# Designing a minibinder for the NlpC/P60 domain of MT2245

The target is the NlpC/P60 domain of the probable endopeptidase MT2245 from Mycobacterium tuberculosis.

Target sequence: GGDRTAVVQAALTQVGAPYAWGGAAPGGFDCSGLVMWAFQQAGIALPHSSQALAHGGQPVALSDLQPGDVLTFYSDASHAGIYIGDGLMVHSSTYGVPVRVVPMDSSGPIYDARRY

Starting binder: DEKKLEEFKKKNKEIYEEKKKSLKEIGEKNPGSSLASQLRKWFEENKEFREEYFKKIREGLSKEQAKEAEQNYLRLMSEIVREFIKEWFKKQNQ

Co-folded model of the target and the binder:
Amino acid sequence: GGDRTAVVQAALTQVGAPYAWGGAAPGGFDCSGLVMWAFQQAGIALPHSSQALAHGGQPVALSDLQPGDVLTFYSDASHAGIYIGDGLMVHSSTYGVPVRVVPMDSSGPIYDARRY
Amino acid sequence: DEKKLEEFKKKNKEIYEEKKKSLKEIGEKNPGSSLASQLRKWFEENKEFREEYFKKIREGLSKEQAKEAEQNYLRLMSEIVREFIKEWFKKQNQ
Repeated sequence: GGDRTAVVQAALTQVGAPYAWGGAAPGGFDCSGLVMWAFQQAGIALPHSSQALAHGGQPVALSDLQPGDVLTFYSDASHAGIYIGDGLMVHSSTYGVPVRVVPMDSSGPIYDARRY
Repeated sequence: DEKKLEEFKKKNKEIYEEKKKSLKEIGEKNPGSSLASQLRKWFEENKEFREEYFKKIREGLSKEQAKEAEQNYLRLMSEIVREFIKEWFKKQNQ
């Protein structure tokens, strides 16, 4: 609903922000920090852990993705991003690369999709 | 090989201007489309270019310098998207 719209909008305002290990606020984010911060703007508290994000909320089939769903990646769920529609996500990937919109299949194999 | 890295960064700035214009044109040609749909079209139009260009970067530079040139490219492309998103939201708030 409206909460997930607010999550997507908040995350999109951070496109261009730098990657920062352990970061979870404007000025610097790691992958799960961006997710946690974006959901906090909608009043939803989530853990600062991509592994924890991969196992919370409700599971979502990839065919049923909606904007605001959380994607996690690799066999160890070591990366996370926020789905924004049309096969795209916003994420903070690694040092030297800012928060950006990318195709969801550009980050490696998907571990799971979760709806909070 | 500092000179080759600088040449790629200069080329990245030229590509930035071209790709900024192309995203603007997508937005103008598709005024009823969602933000995500407009961005998806832009990514699809640029997929082969980026793949070929990154291959040239990797062939022309050391691993460490190629990573820097690719990151410079991604930073510039992210700025295009950031500006497009800002304009898109302004239109939605009219």

Every structure and binding outcome here is predicted, not measured.

## Step 1

Does predicted binding rise after mutating the binder's serine 37 to arginine, leucine 39 to valine, arginine 40 to tyrosine and arginine 82 to tyrosine?

Result: No, it falls sharply. In the starting binder, Ser37 and Arg40 on helix 2 hydrogen-bond to the target's Asp86 loop, while Arg82 on helix 3 meets target Val15. The variant has no reliable pose, so its contacts are unknown.

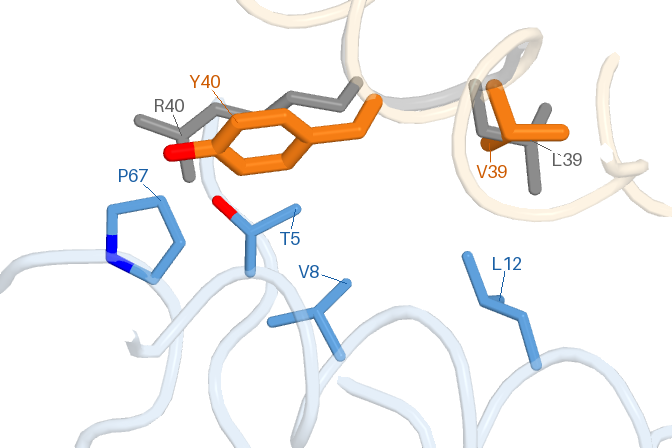
Arginine 40 to tyrosine and leucine 39 to valine, overlaid on the new pose near target Val8 and Leu12, with old side chains gray, new ones orange and target residues blue. In every panel, a dashed line is a polar contact in that particular model; the text goes by what most predictions agree on, which may be fewer bonds.

## Step 2

Would you expect mutating alanine 36 to arginine, arginine 40 to valine and arginine 75 to glutamate to help engagement?

Result: No, it should hinder engagement severely, with no convincing placement. Binder Ala36 lies against target Gly85 and Asp86, where arginine may not fit. Neither valine nor glutamate can reproduce the hydrogen bonds that Arg40 and Arg75 donate to the target backbone.

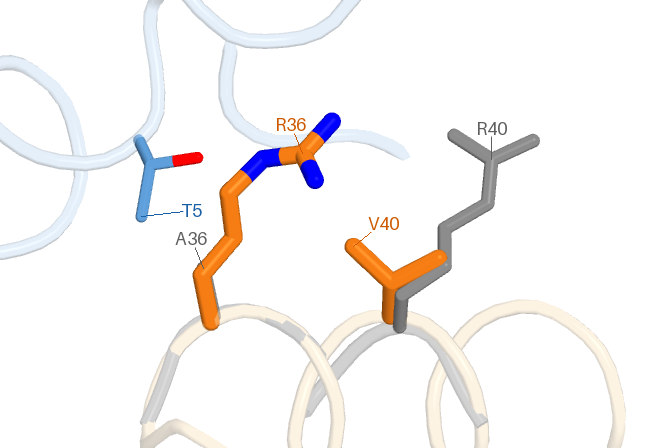
Alanine 36 to arginine and arginine 40 to valine, overlaid on the new pose near target Thr5.

## Step 3

Is a variant changing leucine 39 to asparagine, isoleucine 85 to tyrosine and phenylalanine 89 to tyrosine tighter or looser than the working design?

Result: Much looser in prediction, with an uncertain pose. Ile85 and Phe89, late in binder helix 3, cover target Leu12. That hydrophobic spot may suit larger, more polar side chains poorly.

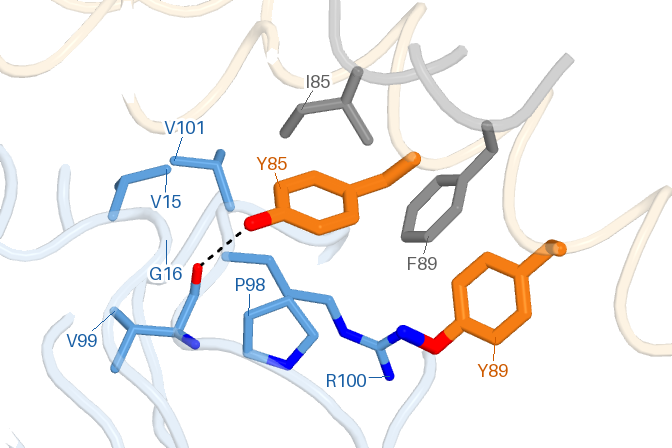
Isoleucine 85 to tyrosine and phenylalanine 89 to tyrosine, overlaid on the new pose near target Val15 and Pro98.

## Step 4

Does binding rise after mutating alanine 36 to leucine, serine 37 to tyrosine and serine 78 to glutamine?

Result: No, computed binding drops steeply, and no dependable complex forms. All three small residues sit against the target, with Ser78 hydrogen-bonding to the backbone of target Val99. Crowding is a plausible cause.

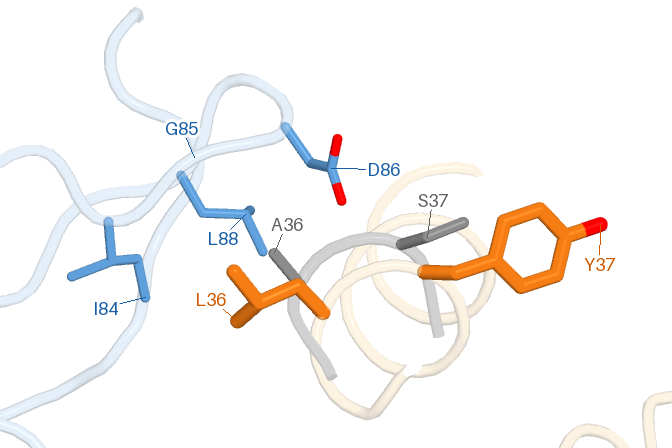
Alanine 36 to leucine and serine 37 to tyrosine, beside target Gly85 and Asp86.

## Step 5

Should changing arginine 40 to histidine, glutamine 71 to arginine and phenylalanine 89 to glutamine help the binder?

Result: No, it is predicted to hurt badly, leaving the pose unresolved. Histidine probably lacks Arg40's reach, and glutamine offers target Leu12 less hydrophobic surface. Binder Gln71's hydrogen bond to the backbone of target Tyr95 is also at risk.

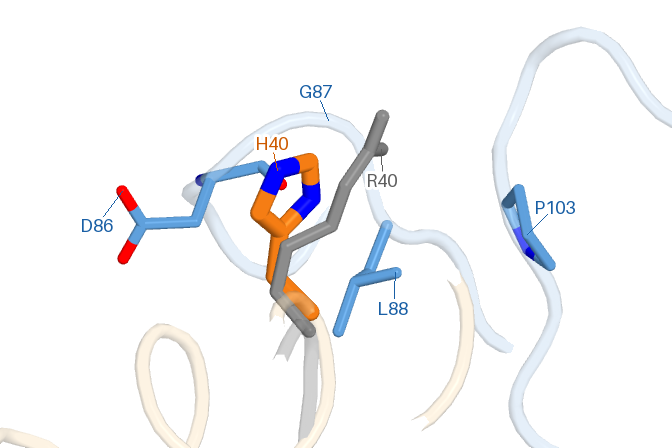
Arginine 40 to histidine, beside target Asp86, Gly87 and Leu88.

## Step 6

Does mutating serine 78 to leucine, arginine 82 to tryptophan and phenylalanine 89 to leucine make a tighter or looser binder?

Result: Far looser, as modelled, with no trustworthy pose. These helix 3 positions originally meet target Val99, Val15 and Leu12, respectively. Extra bulk at 78 and 82 may hold the helix away.

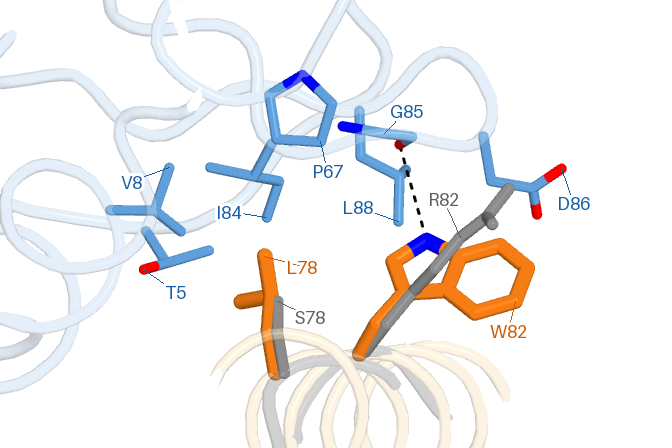
Serine 78 to leucine and arginine 82 to tryptophan, overlaid on the new pose near target Ile84 and Leu88.

## Step 7

Does binding rise after mutating serine 33 to glutamate, leucine 74 to tyrosine and serine 78 to alanine?

Result: Yes, predicted binding rises, and all three mutations enter the working design. Tyr74 keeps leucine's contact with target Val97 and adds Arg100. Ala78 gives up serine's hydrogen bond and only grazes the target, suggesting that bond is dispensable. Glu33, in a binder loop, makes no lasting contact. No single mutation can take the credit.

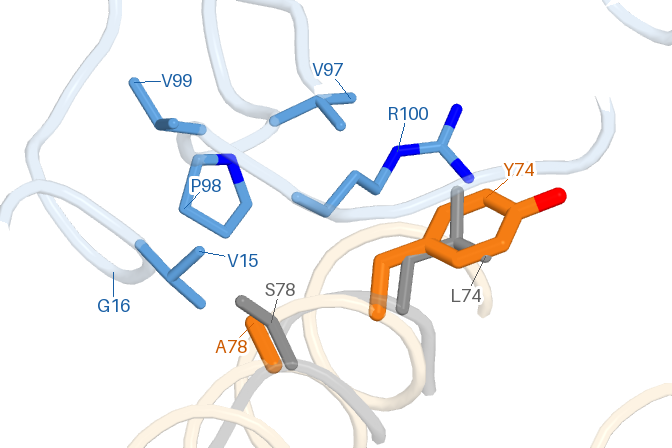
Serine 78 to alanine and leucine 74 to tyrosine, beside target Val97 through Arg100.

## Step 8

Would you expect changing lysine 4 to alanine, tyrosine 74 to leucine and phenylalanine 89 to methionine to help?

Result: No, modelled engagement seems unaffected, so the working design stays. Leu74 reaches both target Val97 and Arg100, suggesting the ring is optional. Met89 keeps target Gln9 and trades Leu12 for Thr13. Position 4, on binder helix 1, is outside the interface.

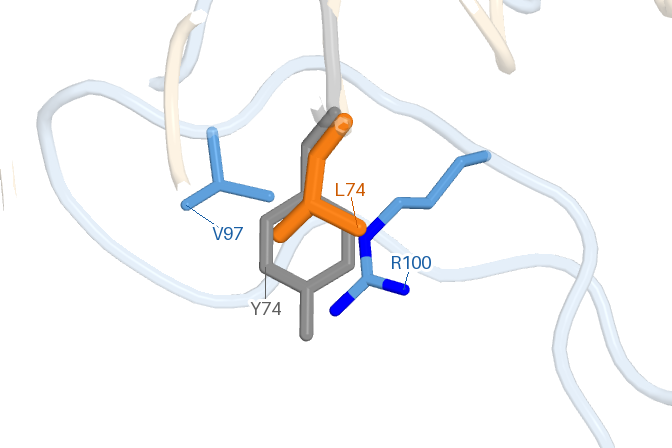
Tyrosine 74 to leucine, beside target Val97 and Arg100.

## Step 9

Is binding tighter or looser after mutating tyrosine 74 to asparagine, arginine 75 to lysine, alanine 78 to threonine and phenylalanine 89 to methionine?

Result: Much looser, by prediction. Short, polar Asn74 loses target Val97 and scarcely reaches Arg100, although Lys75 and Thr78 rest against target Pro98. Binder Gln71 loses its hold on target Tyr95 and Gly96, and binder Arg50 approaches target Arg100, possibly adding repulsion.

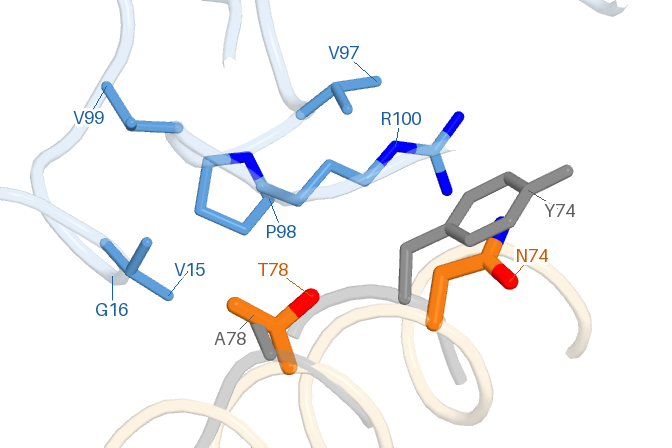
Alanine 78 to threonine and tyrosine 74 to asparagine, beside target Val97, Pro98 and Arg100.

## Step 10

Does binding rise after mutating lysine 19 to leucine, phenylalanine 43 to leucine and glutamine 71 to asparagine?

Result: Yes, computed binding rises greatly, and all three are carried forward. The contacts do not explain why. Leu43, on helix 2, keeps target Leu88 but loses Val101, while Asn71 keeps target Gly96 but loses the Tyr95 hydrogen bond. Binder Leu19 lies outside the interface.

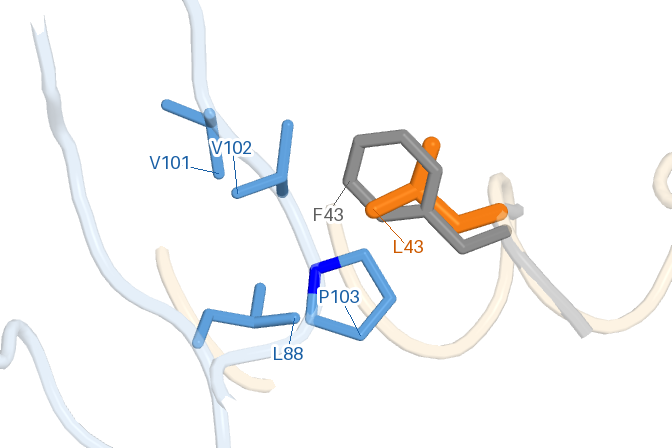
Phenylalanine 43 to leucine, beside target Leu88 and Val101.

## Step 11

Should mutating lysine 3 to glutamate, leucine 43 to phenylalanine, asparagine 71 to glutamine and tyrosine 74 to leucine aid engagement?

Result: No, it is expected to hinder it. Phe43 regains target Val101, but Gln71 recovers no hydrogen bond, Leu74 loses target Arg100, and binder Val81 leaves target Val15. Since Glu3 makes no stable contact and Leu74 is tolerated in step 8, the shorter residues at 43, 71 or both probably matter.

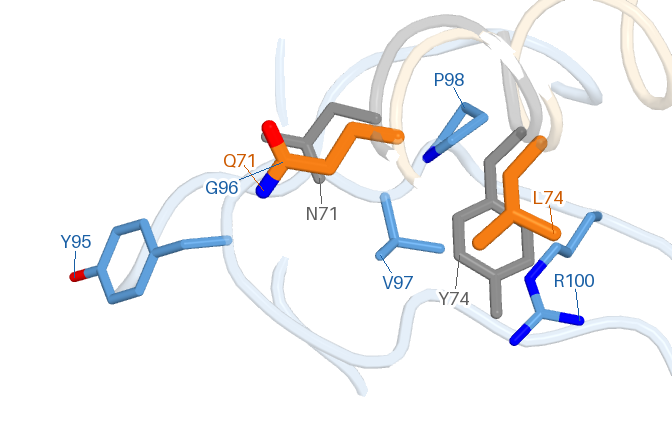
Tyrosine 74 to leucine and asparagine 71 to glutamine, beside target Gly96, Val97 and Arg100.

## Step 12

Relative to the working design, does changing leucine 39 to phenylalanine, arginine 40 to isoleucine and arginine 75 to phenylalanine tighten or loosen binding?

Result: It loosens predicted binding greatly, and the binder docks differently. Position 39 moves from target Val101 to Ile84, and position 75 from target Pro98 to Pro103. Ile40 lacks arginine's hydrogen bond to target Asp86, which may help set the orientation.

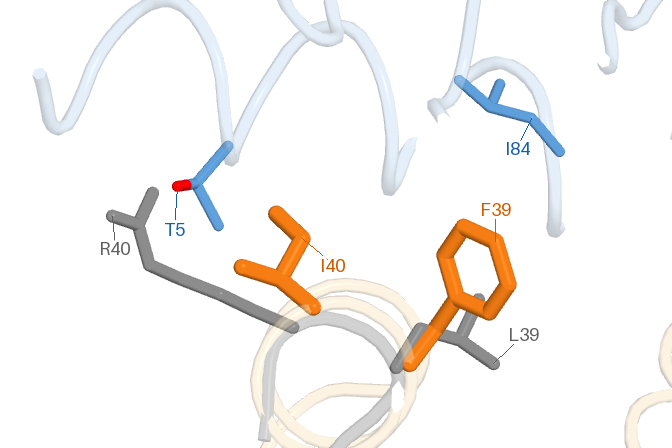
Arginine 40 to isoleucine and leucine 39 to phenylalanine, overlaid on the new pose near target Thr5 and Ile84.

## Step 13

Does binding rise after mutating arginine 40 to threonine, alanine 78 to tyrosine and arginine 82 to valine?

Result: No, modelled binding plunges, with no credible pose. Threonine is probably too short to reach target Asp86, and tyrosine too large for Ala78's place against target Pro98.

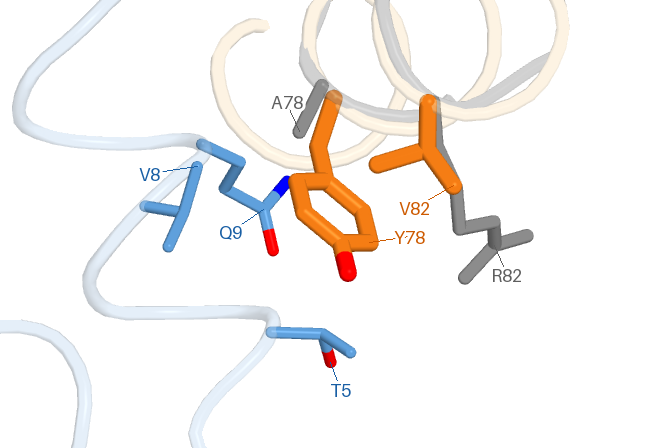
Alanine 78 to tyrosine and arginine 82 to valine, overlaid on the new pose near target Val8 and Gln9.

## Step 14

Would mutating asparagine 71 to serine, tyrosine 74 to glutamate and arginine 75 to isoleucine help engagement?

Result: No, predicted engagement suffers heavily, and placement becomes unreliable. The original trio covers target Gly96, Val97 and Pro98. Glutamate might pair with target Arg100, but is likely a poor partner for hydrophobic Val97.

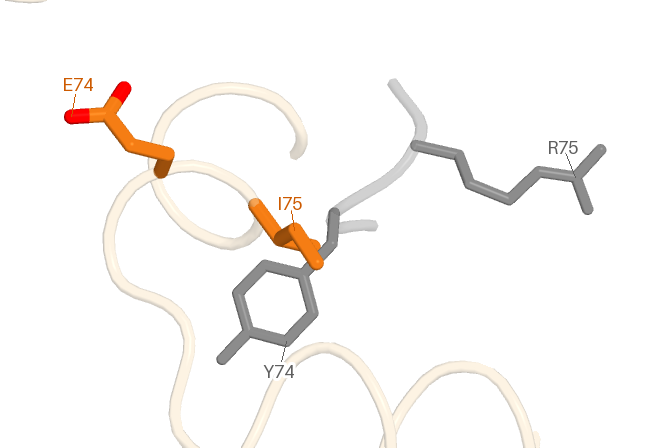
Tyrosine 74 to glutamate and arginine 75 to isoleucine, overlaid on the new pose.

## Step 15

Is the binder tighter or looser after mutating serine 22 to glutamine, tryptophan 42 to phenylalanine, glutamate 45 to leucine and arginine 50 to glutamate?

Result: Slightly tighter in prediction, and all four join the working design. None of these helix 1 and 2 residues consistently touches the target, but binder Leu43 gains target Val101 and Val102. The effect is probably indirect, perhaps a small settling of helix 2.

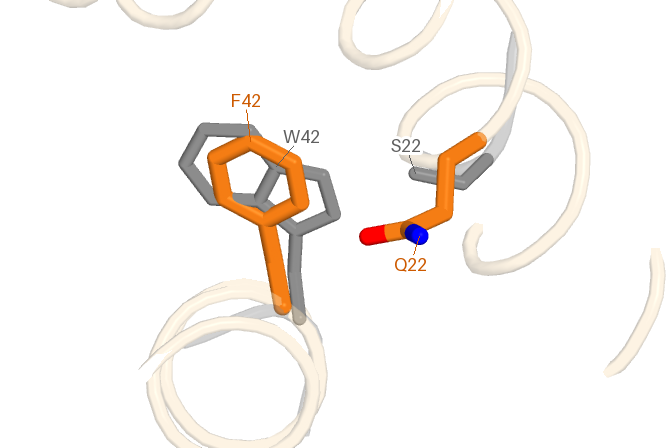
Serine 22 to glutamine and tryptophan 42 to phenylalanine in the binder.

## Step 16

Does binding rise after mutating asparagine 71 to histidine, arginine 75 to valine, alanine 78 to serine and isoleucine 85 to methionine?

Result: No, computed binding slips slightly. Val75 lacks arginine's hydrogen bond to the backbone of target Gly96, but His71 supplies one, perhaps softening the loss. Ser78 leaves target Pro98, while Met85 preserves contact with target Leu12 and Val15.

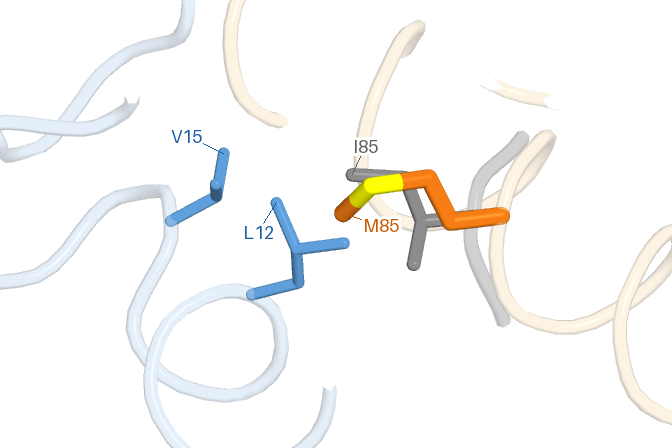
Isoleucine 85 to methionine, beside target Leu12 and Val15.

## Step 17

Would you expect changing asparagine 46 to histidine, tyrosine 74 to leucine and isoleucine 80 to valine to help?

Result: No, predicted engagement is about the same, and the mutations are not kept. Leu74 covers target Val97 and Arg100 as tyrosine does, while binder positions 46 and 80 stay outside the interface.

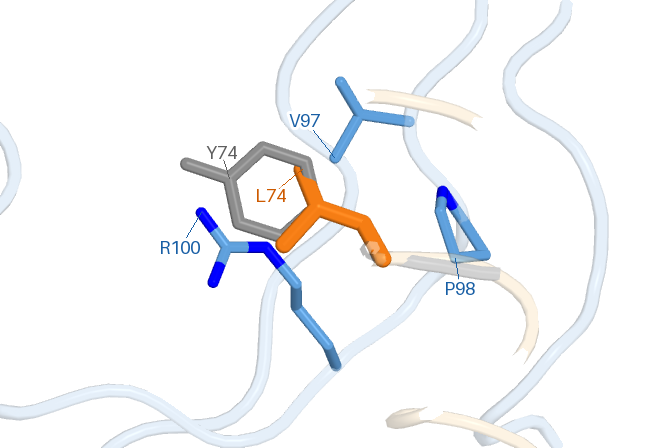
Tyrosine 74 to leucine, beside target Val97, Pro98 and Arg100.

## Step 18

Does mutating alanine 36 to glutamate, glutamate 50 to methionine and arginine 75 to glutamate give a tighter or looser binder?

Result: Far looser, as computed, with no settled pose. Ala36 nestles against target Ile84, Gly85 and Asp86, so glutamate may bring both crowding and charge repulsion. Glu75 also cannot donate arginine's hydrogen bond to target Gly96.

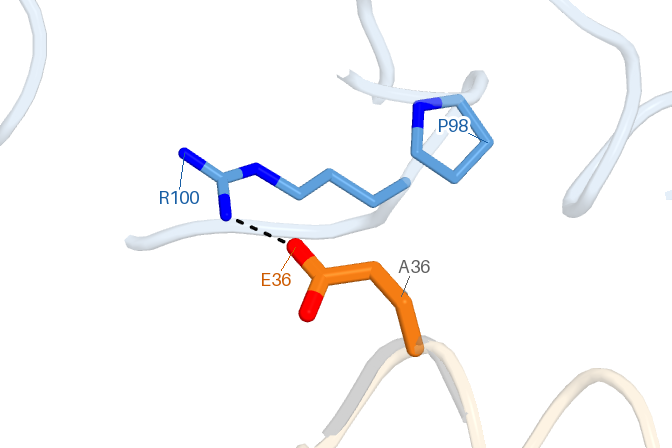
Alanine 36 to glutamate, overlaid on the new pose near target Pro98 and Arg100.

## What this target wants

The best design combines steps 7, 10 and 15. It has a confidently modelled interface and is predicted to bind far better than the starting binder.

Final binder: DEKKLEEFKKKNKEIYEELKKQLKEIGEKNPGESLASQLRKFLELNKEFEEEYFKKIREGLSKEQAKEAENNYYRLMAEIVREFIKEWFKKQNQ

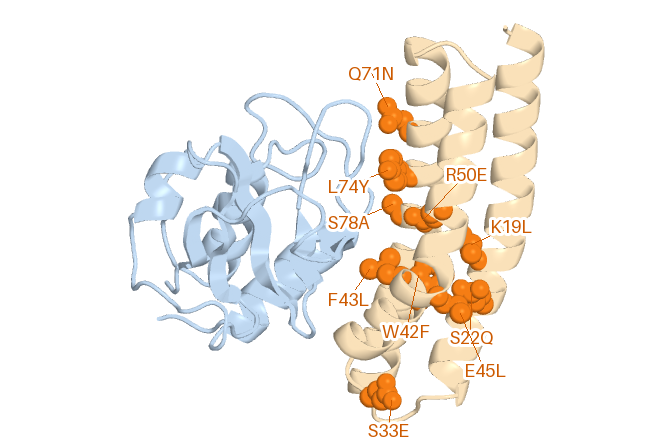
The final complex, with the target pale blue, the binder pale orange and side chains that differ from the start as orange spheres.

On binder helix 2, the predictions favor small Ala36 and Ser37 against the target's Asp86 loop, with Arg40 bonding to its backbone and Ser34, just before the helix, adding another hydrogen bond. Binder Leu39 and Leu43 supply medium-sized hydrophobic cover for target Leu88, Val101 and Val102.

On helix 3, they favor Asn71 and Arg75 at target Gly96, tyrosine or leucine at 74 over target Val97 and Arg100, and tiny Ala78 against target Pro98. Binder Val81, Arg82, Ile85 and Phe89 extend the interface over target Leu12 and Val15.

The predictions disfavor replacing Arg40, adding bulk at 36 or 78, putting a short polar residue at 74, or placing glutamate at 36, 74 or 75. Because the mutations come in groups, each of these preferences remains an inference.